Designing a minibinder for bacterial 5-hydroxyisourate hydrolase

The site considered here on bacterial 5-hydroxyisourate hydrolase poses a problem of mixed chemistry. Its strands and loops place leucines and tyrosines beside histidines, arginines and exposed backbone groups. A binder has to cover nonpolar surface while compensating polar groups for the water they lose.

Target sequence: MSAITTHVLDTSRGCPASGVLVVLEVGDDGGYREVGRGTTDGDGRQKGLLPPGERPLQGRYRLTFHTGAYYAALGCESFYPTVSILFEIRDPAQHHHVPLLLSPHGYTTYRGS

Starting binder, 68 residues: GSGVTIRIFENDGKILILLLFDKKAYDEEAFKKITERAKRLFEEKGLNAKILEFDEDDNHYQVLFIIQ

All structures and outcomes below are predictions from a structural model, plausible but not verified by experiment. Each variant makes one or more swaps in the working design, the best binder so far, and is compared with it.

Asp12Ser + Lys14Tyr underperforms the starting binder in silico. In a binder loop, Asp12 hydrogen-bonds to target Ser103 and the backbone of target His105, while Lys14, on binder strand 2, only grazes target Thr11 and Ser12. The variant cannot be placed reliably on the target, so its contacts are unknown. Losing the aspartate's bonds may matter, but either swap could be responsible.

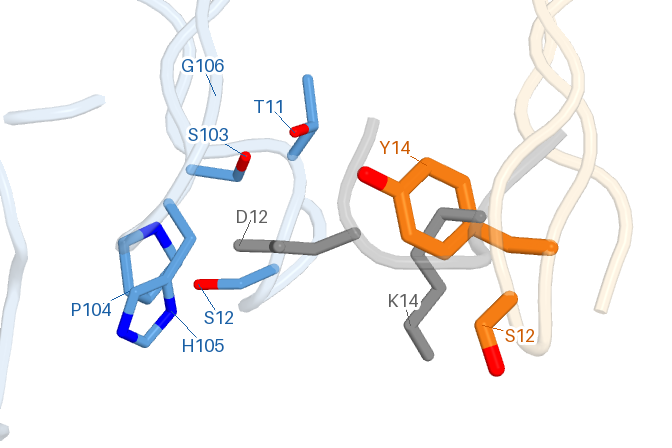
Asp12Ser + Lys14Tyr overlaid on the earlier pose near target Thr11, Ser12, Ser103 and His105, with old side chains gray, new ones orange and target residues blue. Dashes in these pictures mark polar contacts in a single prediction; the text goes by what most predictions agree on, which may be fewer bonds.

Ile66Leu is predicted to be neutral. On binder strand 4, isoleucine rests against target Thr11, whereas leucine, which branches farther out, only brushes target Thr11 and Gly14. The bond from binder Asp12 to target Ser103 and some packing by binder Leu52 also disappear, at no evident cost. The starting binder remains the working design.

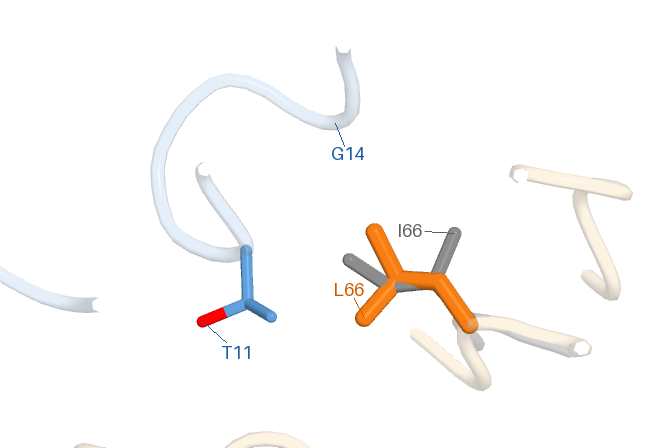
Ile66Leu beside target Thr11 and Gly14.

The calculation disfavors Arg7Ile + Lys14Pro. Arg7, on binder strand 1, donates a hydrogen bond to the backbone of target Arg111, which an isoleucine side chain cannot do. Proline lacks a backbone NH and may disturb strand 2. With no dependable model of this complex, both explanations remain conjecture, and the pair is dropped.

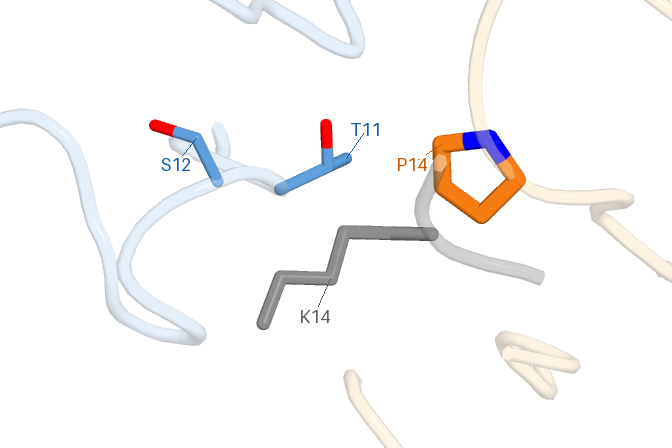
Lys14Pro near target Thr11 and Ser12.

Lys14Arg + Gln62His outperforms the working design in silico by a wide margin. Arginine, like lysine, only skims target Thr11 and Ser12. On binder strand 4, however, Gln62 hardly reaches target Tyr110, while histidine both lies against it and hydrogen-bonds to it. Binder Phe54 also gains a backbone hydrogen bond to target Arg45, and binder Asp55 gains bonding and packing with target His7. A polar ring plausibly suits the tyrosine, but neither swap is tested alone, so the credit belongs to the pair. Both are carried forward.

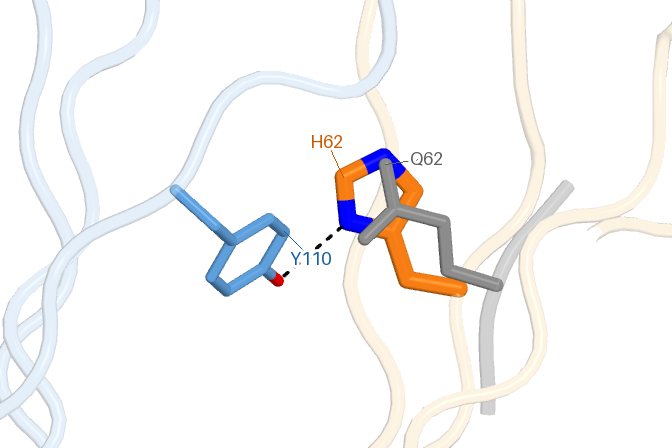
Gln62His beside target Tyr110.

Leu52Ile + Glu53Leu makes little computed difference and is not kept. On binder strand 3, position 52 still touches target Thr11 and Gly14 and trades target Cys15 for Leu9. Leucine at 53 covers target His7 and Leu9 just as glutamate does. Removing the charge while retaining similar bulk seems to achieve little in this pairing.

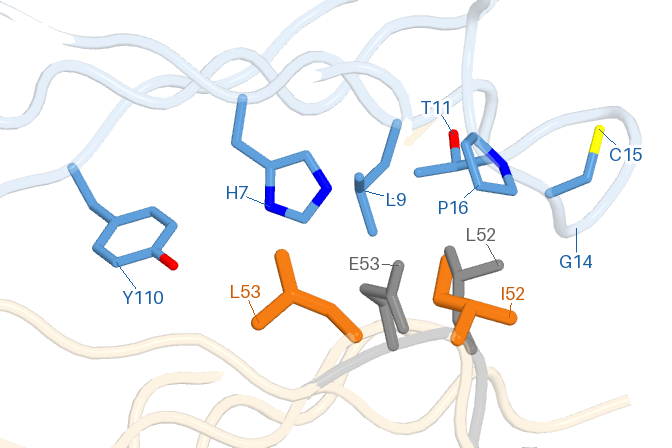
Leu52Ile + Glu53Leu among target His7, Leu9, Thr11, Gly14 and Cys15.

Asp58Pro is predicted to be deleterious. The aspartate, in a binder loop, hydrogen-bonds to the backbone of target His95, and proline merely leans on that residue. Nonpolar contact is probably a poor replacement for the bond, and proline may also restrict the loop's shape. Asp58 stays.

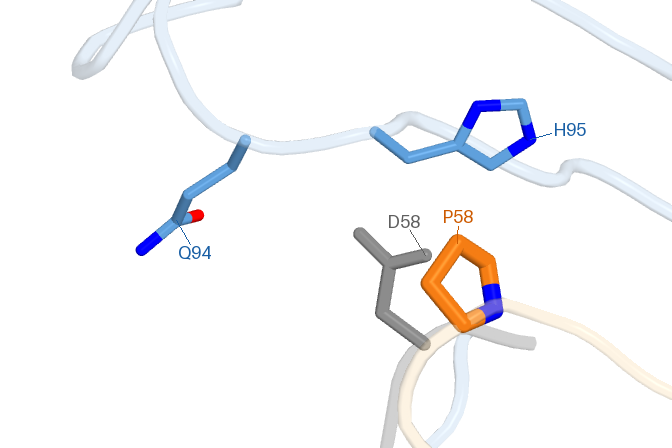
Asp58Pro near target Gln94 and His95.

Glu53Ala is strongly favored by the calculation and joins the working design. Glutamate lies against target His7 and Leu9, while alanine reaches only Leu9. Elsewhere, binder Phe9 now meets target Tyr110 and binder Leu20 meets target Gly112. Binder Leu52 leaves target Thr11, and binder His62 loses its packing against target Tyr110 but keeps the hydrogen bond. Since leucine at 53 brought no gain in its earlier pairing, size seems more important than charge: a methyl group may let the surfaces settle together more comfortably.

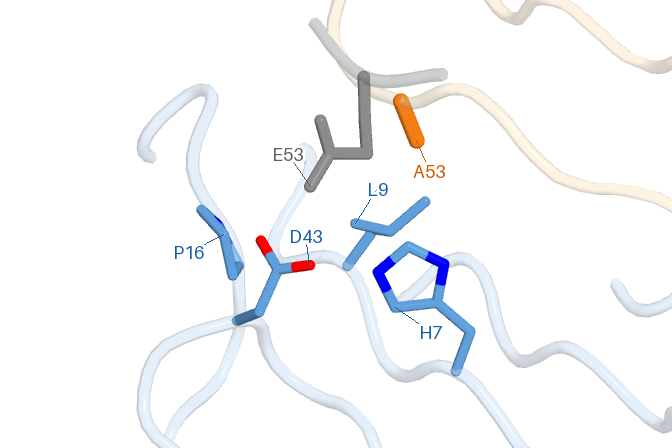
Glu53Ala with target His7, Leu9, Pro16 and Asp43.

Lys50His + His60Leu underperforms in silico and is set aside. On binder strand 3, Lys50 hydrogen-bonds to the backbone of target Gly14, which the shorter histidine only touches. On strand 4, leucine at 60 keeps the contact with target Gly112 and adds Ser113. Among other shifts, binder Asn11 loses its bond to target Thr108 and binder Phe9 leaves target Tyr110. The new packing may not repay the lost bonds, though the swaps cannot be judged separately.

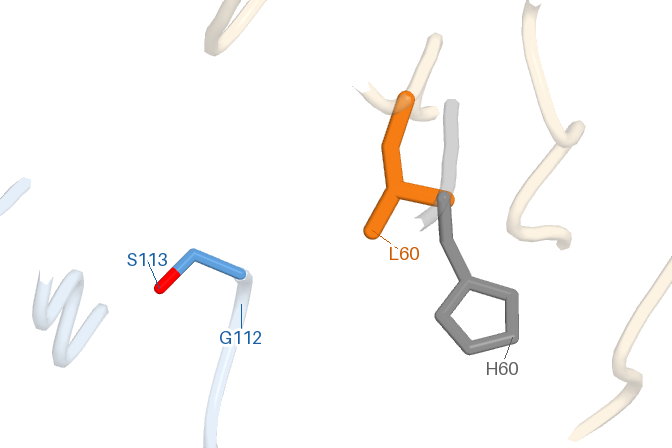
His60Leu beside target Gly112 and Ser113.

For Leu16Gln + Ala53Leu, the predicted effect is severely deleterious. Leu16, on binder strand 2, spans target Thr11 and Leu101. Glutamine hydrogen-bonds to the threonine but gives up the leucine. At 53, the larger side chain again reaches target His7, and the changes elsewhere include loss of the bond from binder Asn11 to the backbone of target Leu101. Reduced nonpolar cover and renewed crowding could both contribute, and neither swap is retained.

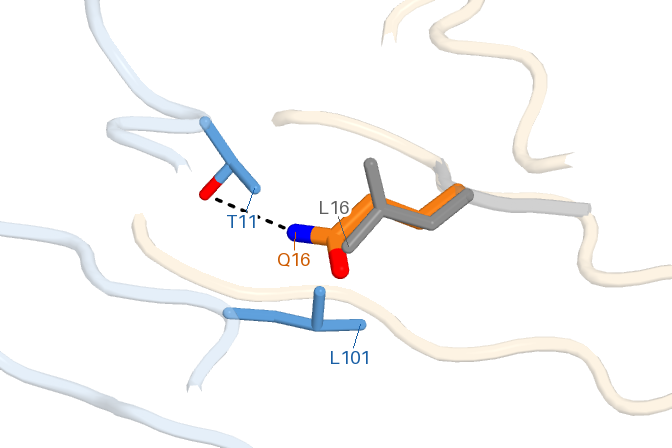
Leu16Gln with target Thr11 and Leu101.

His60Gln performs about as well as the working design in silico. Histidine sits against target Gly112, whereas glutamine contacts target Ser113 and bonds to its backbone. Binder Arg7 and Leu20 both lose their contacts with target Gly112. The gains and losses at this end of the target chain appear to cancel, and His60 remains.

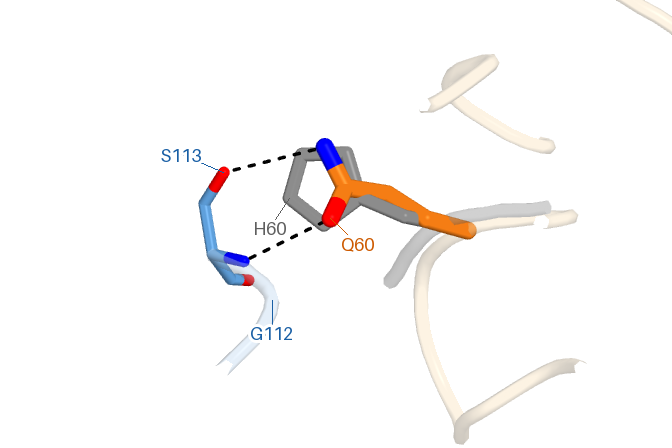
His60Gln near target Gly112 and Ser113.

Asp58Leu + Leu64Lys is heavily disfavored by the calculation. Leucine at 58 forfeits the bond to the backbone of target His95 and scarcely reaches target Gln94. On binder strand 4, Leu64 rests on target Leu101. Lysine keeps that contact, adds target Leu9 and Tyr110, and hydrogen-bonds to the tyrosine, while binder Leu16 loses touch with target Leu101. Burying a charge among leucines probably costs more than these contacts return, and the lost loop bond may add to the penalty. The pair is discarded.

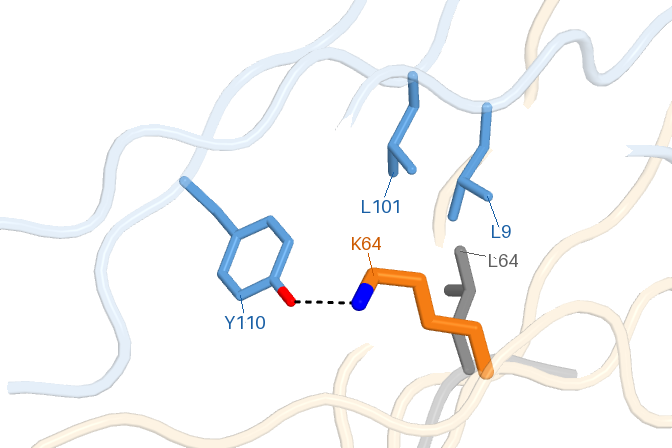
Leu64Lys among target Leu9, Leu101 and Tyr110.

Leu20Glu underperforms in silico, so the leucine stays. From binder strand 2, it lies against target Gly112, while glutamate instead hydrogen-bonds to target Ser113. Binder Arg7 loses its bond to target Gly112, but that also happens with the neutral His60Gln. A likelier cause is the cost of stripping water from a carboxylate.

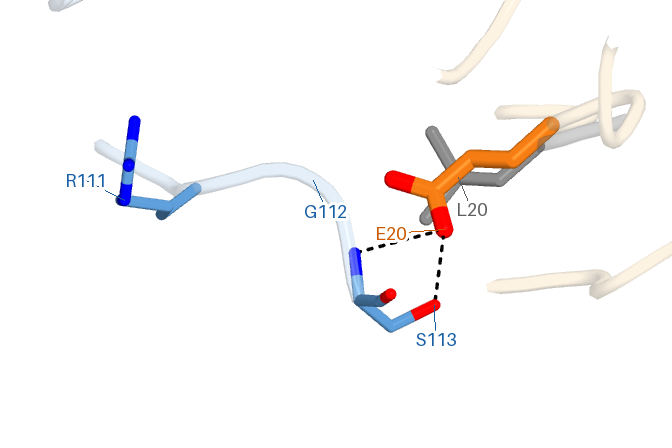
Leu20Glu beside target Arg111, Gly112 and Ser113.

Leu16Ile + Ala53Gln is predicted to be strongly deleterious and is not adopted. Isoleucine preserves the contacts with target Thr11 and Leu101. Glutamine keeps target Leu9 and adds packing and a hydrogen bond with target His7, against which binder Asp55 no longer packs. An effect of isoleucine cannot be excluded, but the result fits the idea that position 53 has little room, even for a side chain that makes a new bond.

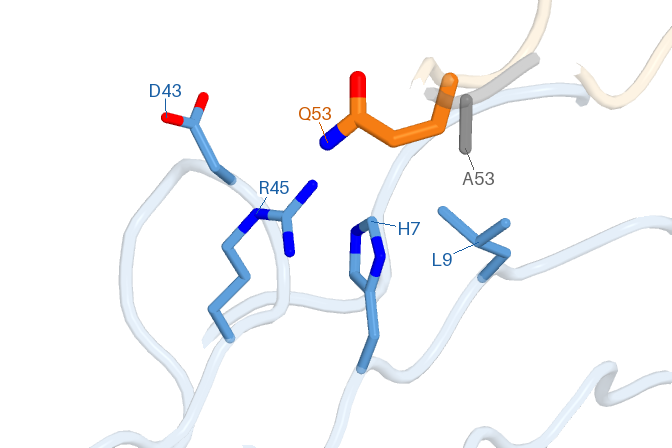
Ala53Gln with target His7, Leu9, Asp43 and Arg45.

The calculation is indifferent to Asn11Val. On binder strand 1, asparagine hydrogen-bonds to target Thr108 and the backbone of target Leu101, and touches target Tyr107. Valine makes no such bonds and nestles against target Gly106, Tyr107 and Thr108. Binder Arg7, Asp12 and Leu16 also lose interactions, so the contacts do not readily explain the even result. Asn11 is kept.

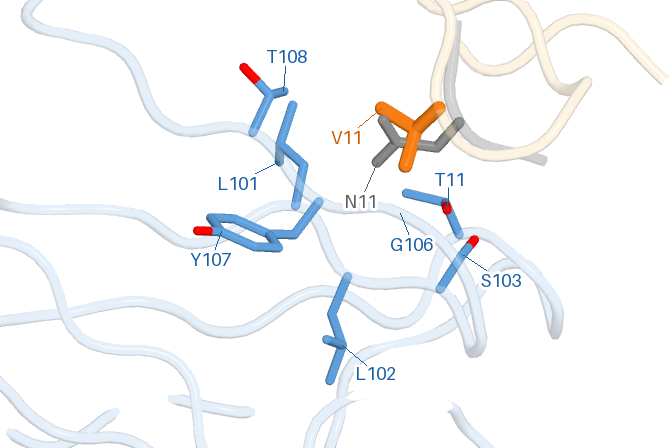
Asn11Val near target Leu101, Gly106, Tyr107 and Thr108.

Phe54Leu + Leu64Phe is disfavored by the calculation. Position 54, on binder strand 3, keeps its backbone bond to target Arg45. Phenylalanine at 64 extends beyond target Leu101 to Leu9 and Tyr110, and binder Leu16 loses target Leu101, as it does with lysine at 64. A larger residue here may crowd its neighbors, although the swap at 54 could also matter. The working design is unchanged.

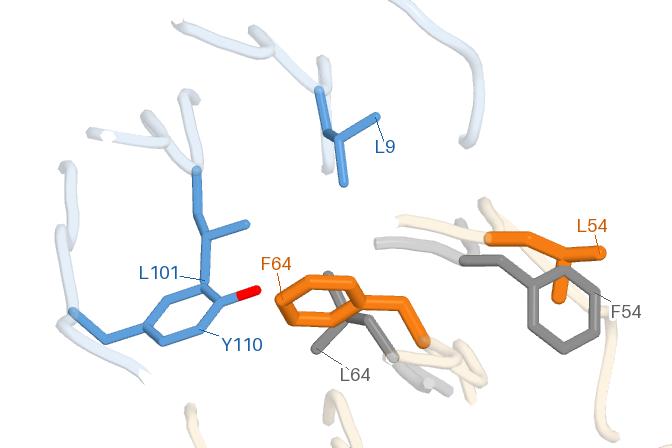
Phe54Leu + Leu64Phe with target Leu9, Leu101 and Tyr110.

Phe54Tyr is neutral in silico and is not carried forward. Both residues bond to target Arg45 through the binder's backbone, so the added hydroxyl presumably has little to offer the interface.

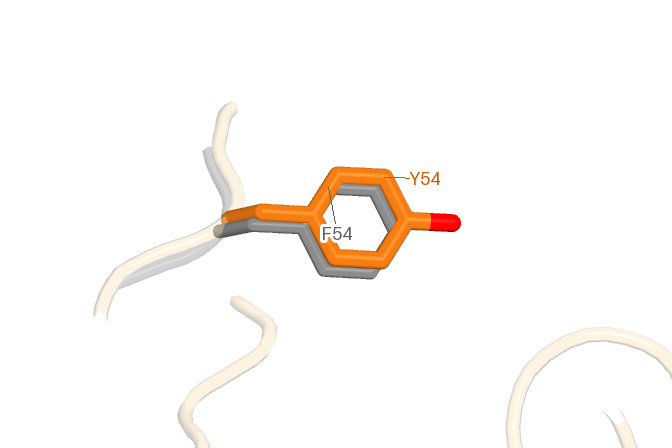
Phe54Tyr, with no target residue close enough to be drawn.

The best design overall carries Lys14Arg + Glu53Ala + Gln62His. It far outperforms the starting binder in silico, and its interface is predicted with confidence.

Final binder: GSGVTIRIFENDGRILILLLFDKKAYDEEAFKKITERAKRLFEEKGLNAKILAFDEDDNHYHVLFIIQ

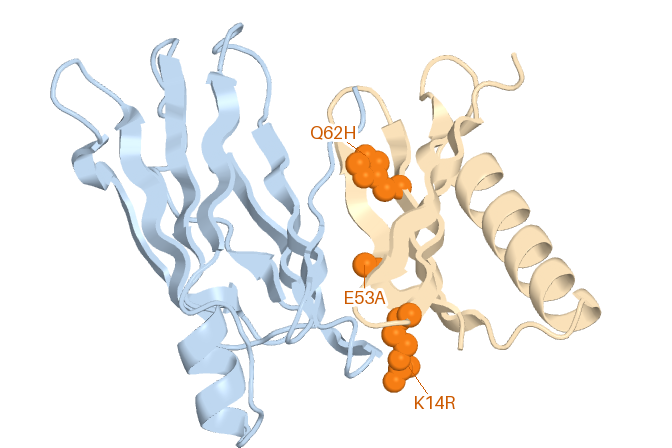
The whole final complex, with the target pale blue, the binder pale orange and the side chains from Lys14Arg + Glu53Ala + Gln62His as orange spheres.

Against this target, the predictions favor a nonpolar center of moderate bulk. Binder Phe9, Leu16 and Leu64 cover target Leu101, binder Leu52 and Ala53 cover target Leu9, and binder Phe9 and Leu18 meet target Tyr110. The clearest preference is for a small side chain at binder position 53. Histidine at 62, bonded to target Tyr110, is favored in combination with arginine at 14.

Around that center, the favored design keeps polar partners: binder Asp12 for target Ser103 and His105, binder Asp55 for target His7, His97 and a salt bridge with Arg45, and binder Arg7, Lys50 and Asp58 for the target's backbone. Binder positions 11, 54, 60 and 66 each tolerate a single swap without predicted gain. The calculations argue against proline at 58 and glutamate at 20 and, on the less direct evidence of paired swaps, against charge or extra bulk at 64. Above all, they favor keeping position 53 small, even when a longer side chain would touch more of the target.